# Single swaps in a minibinder against a ribonuclease P protein

A tyrosine is the lone aromatic residue in a helical, largely charged patch on the ribonuclease P protein component of *Nitrosomonas eutropha*. This protein is the target for a 68-residue minibinder. Every structure and binding effect described here is computed, and none is measured.

Target sequence: MTTEHVYSLPKSCRLRKADEFRAVLRHRTVFESLSLRLHIKLKPINDGYARIGLIVAKKIERKAVRRNRIKRLIREAFRKHRQVVQGMDCVMQLRRSVEPSDSARIYQEAVTLLHKAARQL

Starting binder: MELRRALLYLAVRPASDPEGPSRPMQVEVSIPASLSPEAEAVEVFRQGDEIMKREGLSFEILELRRLN

Computed backbone of the complex, before any changes:
Amino acid sequence: MTTEHVYSLPKSCRLRKADEFRAVLRHRTVFESLSLRLHIKLKPINDGYARIGLIVAKKIERKAVRRNRIKRLIREAFRKHRQVVQGMDCVMQLRRSVEPSDSARIYQEAVTLLHKAARQL
Amino acid sequence: MELRRALLYLAVRPASDPEGPSRPMQVEVSIPASLSPEAEAVEVFRQGDEIMKREGLSFEILELRRLN
Repeated sequence: MTTEHVYSLPKSCRLRKADEFRAVLRHRTVFESLSLRLHIKLKPINDGYARIGLIVAKKIERKAVRRNRIKRLIREAFRKHRQVVQGMDCVMQLRRSVEPSDSARIYQEAVTLLHKAARQL
Repeated sequence: MELRRALLYLAVRPASDPEGPSRPMQVEVSIPASLSPEAEAVEVFRQGDEIMKREGLSFEILELRRLN
């Protein structure tokens, strides 16, 4: 019934600039799973929104279609679970190549990392 | 809605013992055939979580194998 607001994941929920990525990566708060690494930094201003940046390197996953699928899986995990990381800047990074048959596992890894970070910060 | 049958391979352990040894388990799931790959992954996780919660088990997804 409730119409989902067009701004439920606005542009401000994405890290876009190199400086923004560097700030999170330099903070060195890190959680790892088999395939993913999550970097976290508390935002200096609590505006209630979490932000996500993605690192899916060509040297790790050579095929563009696979890189794009992994990005979409991570974004979907963030979209559905971002409430647990409110006030944080997040960078999710792929650590190893993964097969299409691993999609559900990758999704679970992303969800688990977000919740783990929320519990420990 | 057309359904696709699949086997979900899991490593499971009692929810009360999250650091204990895991064992393999297989469960059959039925997934709408029309889902995008991303939506399929989300639905597979949702179904696995629902089943395992009823059984008092925590789980890690190992693999999804489509049966048709």

Each mutant carries one swap in the binder and is compared with the reference, meaning the best design so far. The first reference is the starting binder, which the modelling cannot place reliably on the target.

## E38T

If the binder undergoes E38T, its complex with the target is predicted to form less readily. The swap replaces a negative charge in helix 1 with a short, branched side chain bearing a hydroxyl. Neither version docks convincingly, so no contact explains the loss.

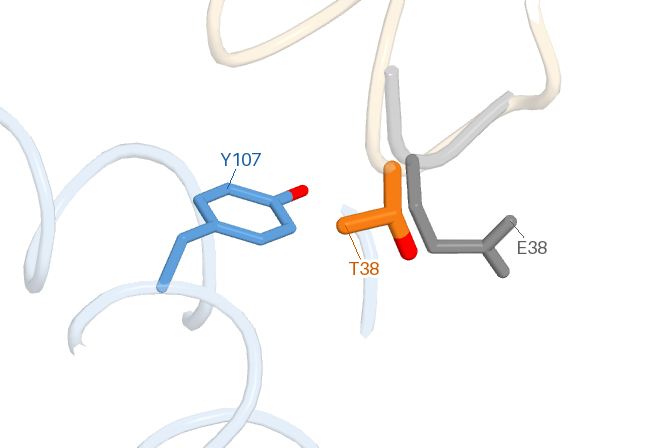
E38T near target Y107, with the old binder laid onto the new pose, the old side chain in gray, the new one in orange and the target residue in blue. These views use one predicted model apiece and draw its polar contacts as dashes; some don't hold up in repeat predictions, and the text doesn't count them.

## A41R

Relative to the reference, A41R makes the modelled interaction weaker. A methyl group in helix 1 becomes a long, positively charged side chain. The binder's placement is uncertain before and after, which leaves the cause open.

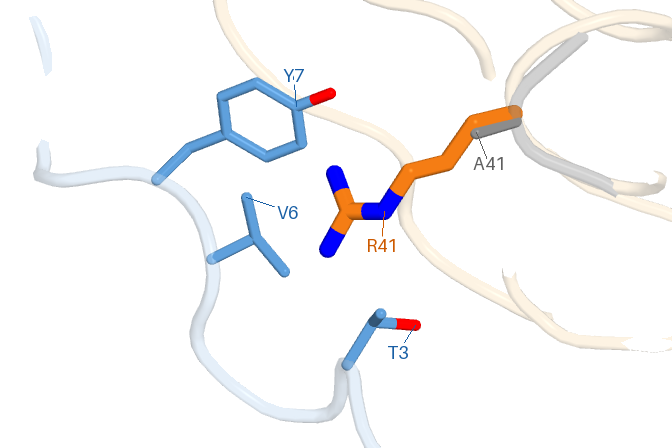
A41R with target T3, V6 and Y7, the old binder laid onto the new pose.

## F59S

The F59S mutant is computed to be an affinity-reducing change. Strand 3 gives up an aromatic ring for a small polar group, but without a dependable pose the loss cannot be traced to the interface.

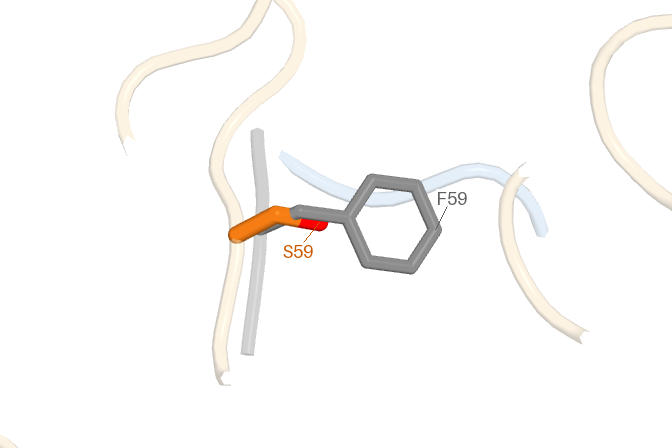
F59S, with the old binder overlaid on the new pose and no target residue near enough to draw.

## F59Y

With F59Y in place, the binder is predicted to underperform the reference. This swap keeps the strand 3 ring and adds only a hydroxyl. The complex remains too uncertain to show why that matters.

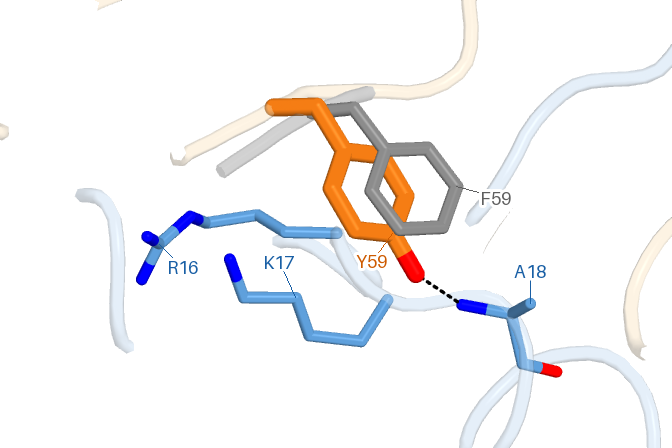
F59Y with target R16, K17 and A18, the old binder overlaid on the new pose.

## L62F

For L62F, the computed result is a loss of binding relative to the reference. This strand 3 position stays hydrophobic while becoming larger and aromatic. Again there is no settled arrangement to interpret.

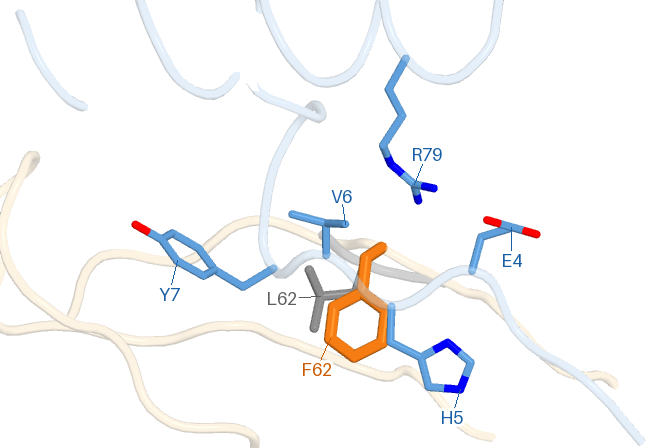
L62F with target E4, H5, V6, Y7 and R79, the old binder laid onto the new pose.

## E38Q

If the binder takes on E38Q, the complex is expected to form less readily. Glutamine keeps roughly the shape of glutamate without its charge, and the docking stays unresolved. As with threonine, neutralizing this helix 1 position is apparently not enough to help.

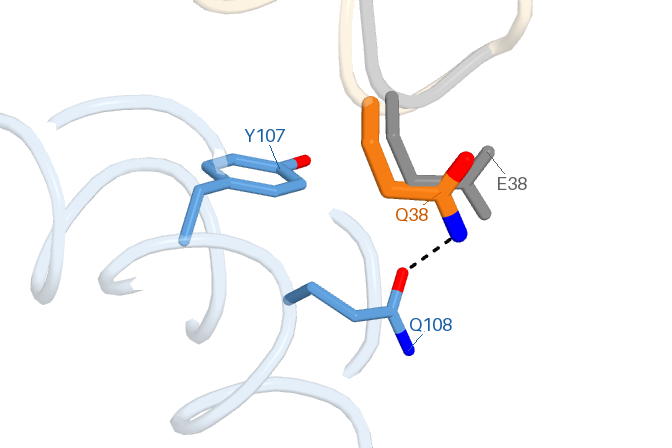
E38Q with target Y107 and Q108, the old binder superposed on the new pose.

## V42L

Compared with the reference, V42L weakens the predicted interaction. The swap lengthens a hydrophobic side chain in helix 1, and neither version offers trustworthy contacts to account for the result. The starting binder is still the reference.

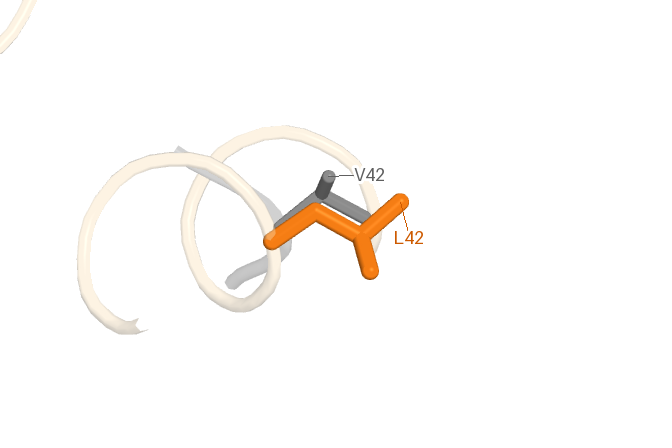
V42L, with the old binder superposed on the new pose and no target residue within drawing range.

## E38V

The E38V mutant is predicted to be a strongly affinity-enhancing change. Where the glutamate version has no reliable placement, the binder now settles onto the target, with V38 in helix 1 resting against target R72 and L73.

Leucine and the hydrocarbon stem of arginine offer a nonpolar surface that plausibly suits valine. Threonine has nearly the same shape, with a hydroxyl in place of one methyl, yet it brings no gain, and neither does glutamine. The likely requirement is therefore a nonpolar side chain. E38V is carried forward in the new reference.

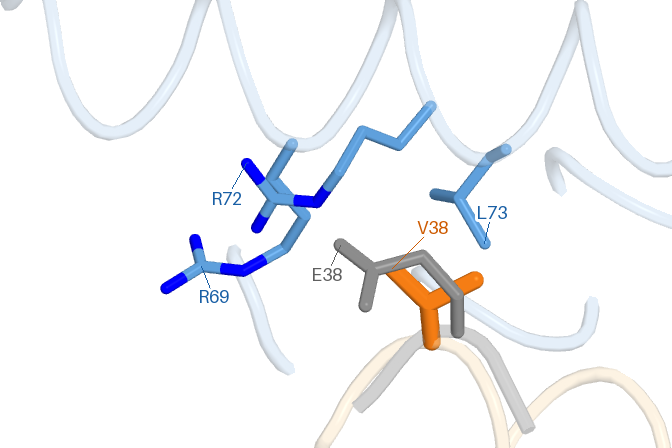
E38V with target R69, R72 and L73.

## F59Q

With F59Q in place, the binder is predicted to fall far short of the reference. In strand 3, F59 lies against target Q108 and also makes a backbone hydrogen bond to it. Q59 keeps the backbone bond and adds a further hydrogen bond to Q108, but loses the packing.

The new bond seems a poor substitute for the ring, perhaps because glutamines can bond to water about as well as to each other.

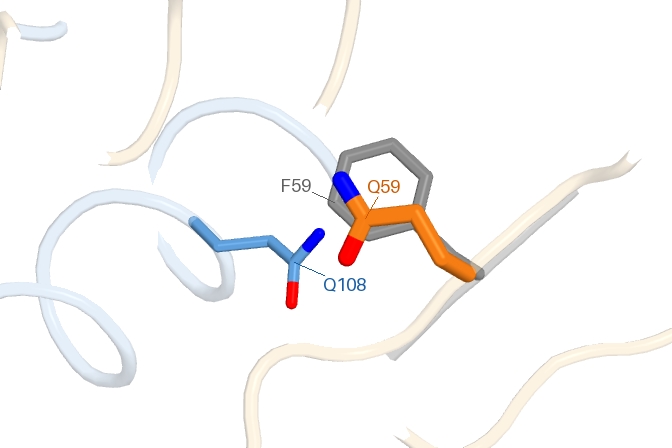
F59Q with target Q108.

## E60F

For E60F, the computed result is a gain in binding over the reference. E60, in strand 3, only grazes target Q108, whereas F60 lies against target R105.

A glutamate might look like the natural neighbour for an arginine, but E60 makes no salt bridge to it. An aromatic ring can cover arginine's stem or its flat charged head, which may explain the improvement. E60F joins E38V in the reference.

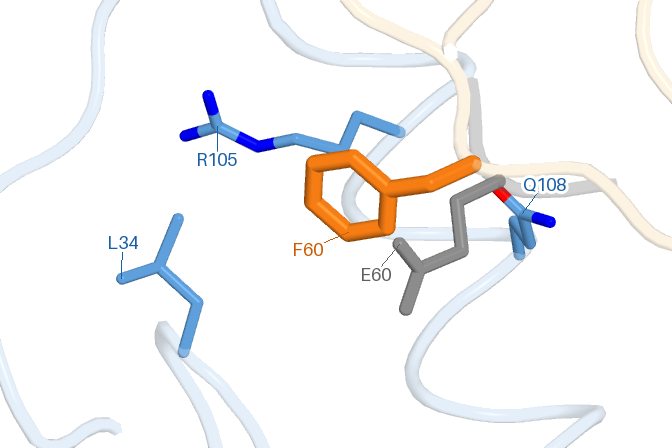
E60F with target L34, R105 and Q108.

## L64V

If the binder undergoes L64V, the complex is predicted to form more readily. L64, further along strand 3, has no consistent contact with the target, and V64 just brushes target A104.

So faint a contact hardly explains the gain. Valine's branched side chain favors β-strands, so it may help by steadying the binder's own structure. The reference now carries E38V, E60F and L64V.

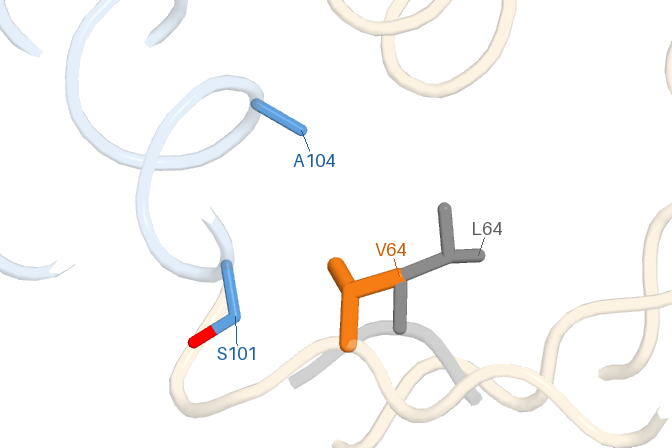
L64V with target S101 and A104.

## V42R

Relative to the reference, V42R makes the modelled interaction much weaker. V42 in helix 1 nestles against target K80 and Y107. R42 keeps those neighbours and also reaches target E76, forming a salt bridge, but its charge ends up close to that of target R79. Over in strand 3, binder I61 loses its packing against target R105.

Repulsion and a disturbed fit probably outweigh the salt bridge. The earlier loss with leucine is also consistent with a preference for a compact residue here, though it comes from a binder with no clear pose.

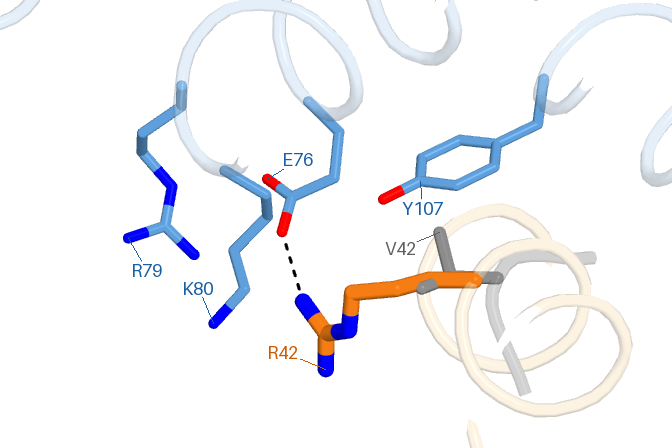
V42R with target E76, R79, K80 and Y107.

## A41Y

The A41Y mutant is computed to be a sharply affinity-reducing change. In the reference, the methyl of A41 in helix 1 tucks against target S103 and A104. With tyrosine there, the binder no longer docks reliably. Small residues facing each other let helices approach closely, and the gap likely cannot hold a ring.

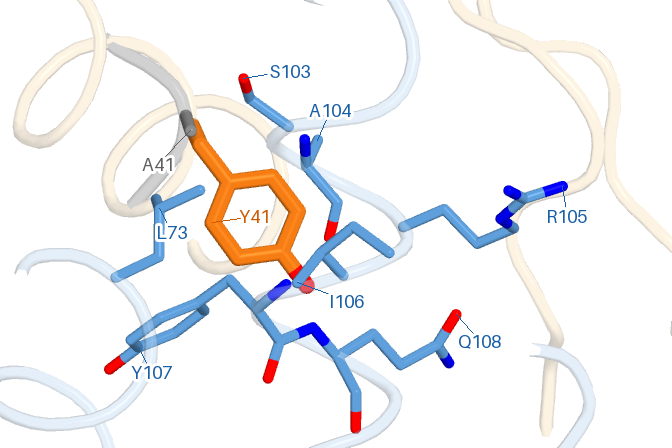
A41Y laid onto the earlier design's pose, with target L73 and S103 through Q108.

## I61D

With I61D in place, the binder is expected to underperform the reference by a wide margin. I61 in strand 3 fits against target A104, R105 and Q108, and makes a backbone hydrogen bond to Q108. The aspartate mutant has no dependable placement.

Although target R105 offers an opposite charge, aspartate removes the hydrophobic bulk and would have to shed water to occupy the same spot. That probably unseats the strand.

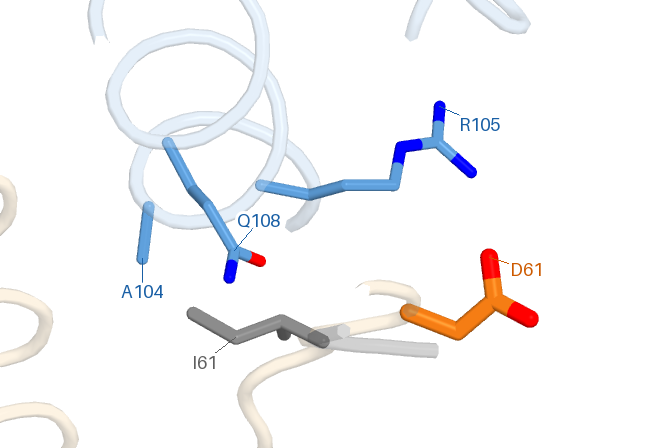
I61D laid onto the earlier design's pose, with target A104, R105 and Q108.

## A41L

For A41L, the predicted result is a large loss of binding relative to the reference. Alanine's close fit against target S103 and A104 gives way to an ill-defined complex. Leucine is entirely nonpolar and still fares badly, which points to size as the problem it shares with tyrosine.

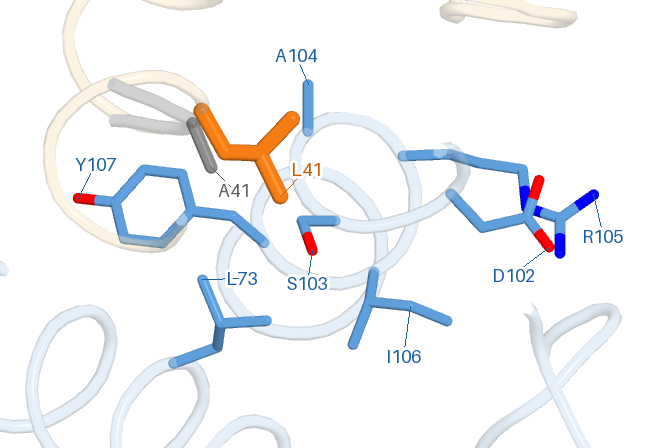
A41L overlaid on the earlier design's pose, with target L73 and D102 through Y107.

## A41R, revisited

If the current reference undergoes A41R, its complex is predicted to form far less readily. This time there is a defined fit to lose, with A41 against target S103 and A104, and the mutant finds no convincing replacement. Arginine's charge may be unwelcome on this basic surface, but crowding is the simplest explanation that covers tyrosine, leucine and arginine alike.

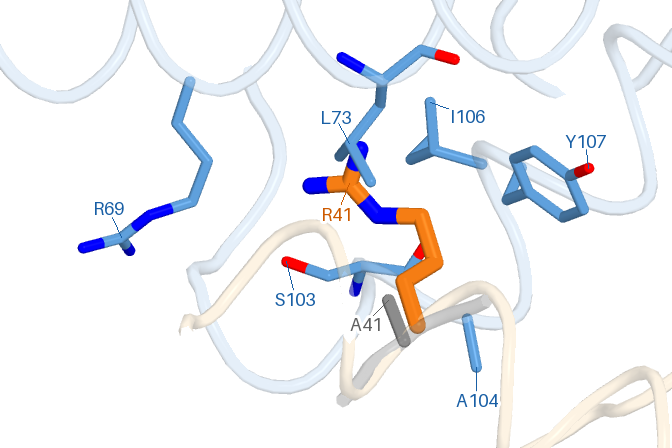
A41R overlaid on the earlier design's pose, with target R69, L73, S103, A104, I106 and Y107.

## F45M

Compared with the reference, F45M greatly weakens the computed interaction. F45 in helix 1 presses against target Y107 and Q108, and so does M45, so the contact partners alone do not explain the drop. A rigid, flat ring may match the target tyrosine and glutamine better than a flexible methionine can.

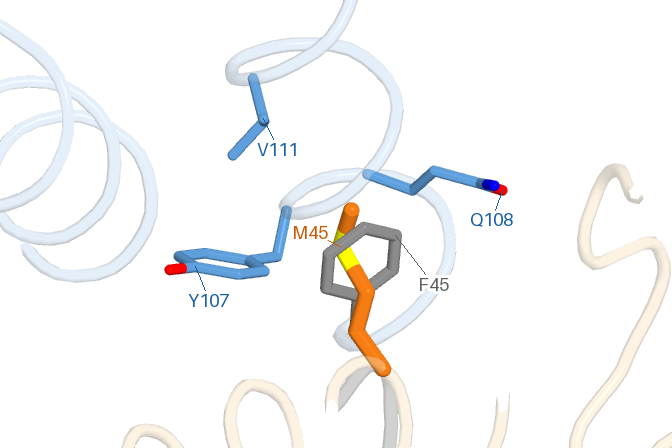
F45M with target Y107, Q108 and V111.

## D49R

The D49R mutant is predicted to be an affinity-reducing change. D49 in helix 1 makes no lasting contact with the target, and R49 only skims target H81. The contacts say little about the loss. One possibility is that reversing the charge lessens long-range attraction to a target rich in arginine and lysine.

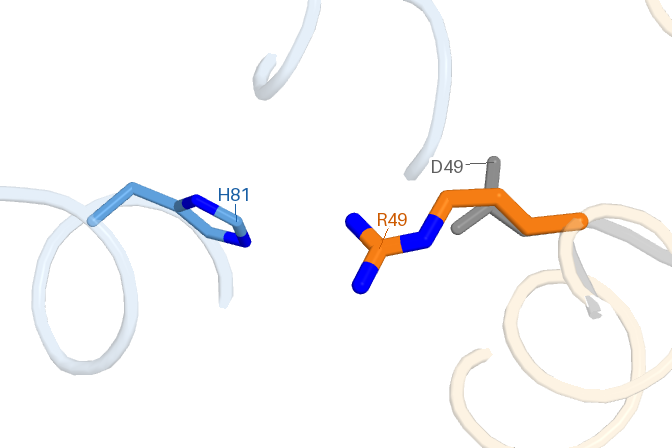
D49R with target H81.

## V38H

With V38H in place, the binder is predicted to bind far more weakly than the reference. V38 meets both target R72 and L73, while H38 keeps only R72. The larger, more polar ring apparently cannot use the leucine surface. This agrees with glutamate, threonine and glutamine, all more polar than valine and all less favored at this helix 1 position.

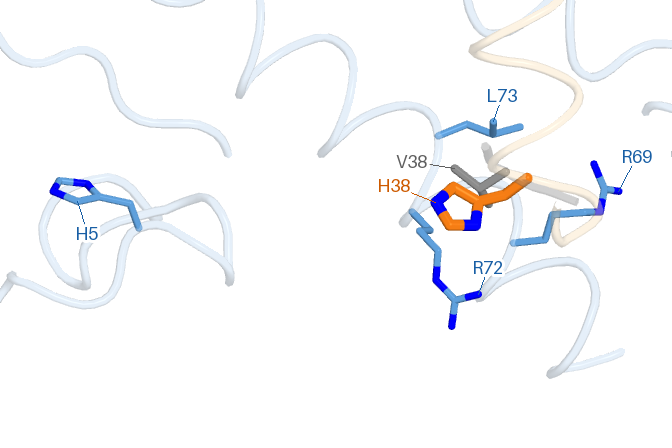
V38H with target H5, R69, R72 and L73.

## The binder with E38V, E60F and L64V

The best design of the series combines E38V, E60F and L64V. Its predicted binding is far better than that of the starting binder, and its interface is modelled with confidence.

Final binder: MELRRALLYLAVRPASDPEGPSRPMQVEVSIPASLSPVAEAVEVFRQGDEIMKREGLSFFILEVRRLN

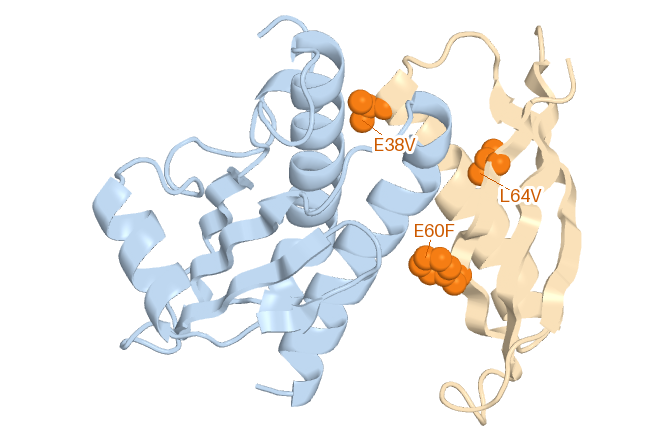
The whole final complex, with the target in pale blue, the binder in pale orange and the side chains that differ from the start as orange spheres.

## What this target wants from a binder

Although the site is rich in charge, the predictions favor nonpolar side chains of well-matched size, presented by the binder's helix 1 and strand 3.

On helix 1, they favor valine at 38 against target R72 and L73, a residue as small as alanine at 41 against target S103 and A104, and a compact valine at 42 against target K80 and Y107. At 45 they prefer phenylalanine, facing target Y107 and Q108. Binder V44 also meets target A104, though no swap tests it.

On strand 3, binder F59 and I61 make backbone hydrogen bonds to target Q108. The predictions favor keeping phenylalanine at 59, an aromatic ring at 60 against target R105, and isoleucine at 61 against target A104, R105 and Q108. Valine is preferred to leucine at 64, at the fringe of the interface.

The predictions argue against polar residues at binder positions 38, 59 and 61, added bulk at 41, loss of the ring at 45, and arginine at 41, 42 or 49. In these models, a new hydrogen bond or salt bridge does not rescue a swap that also gives up existing packing.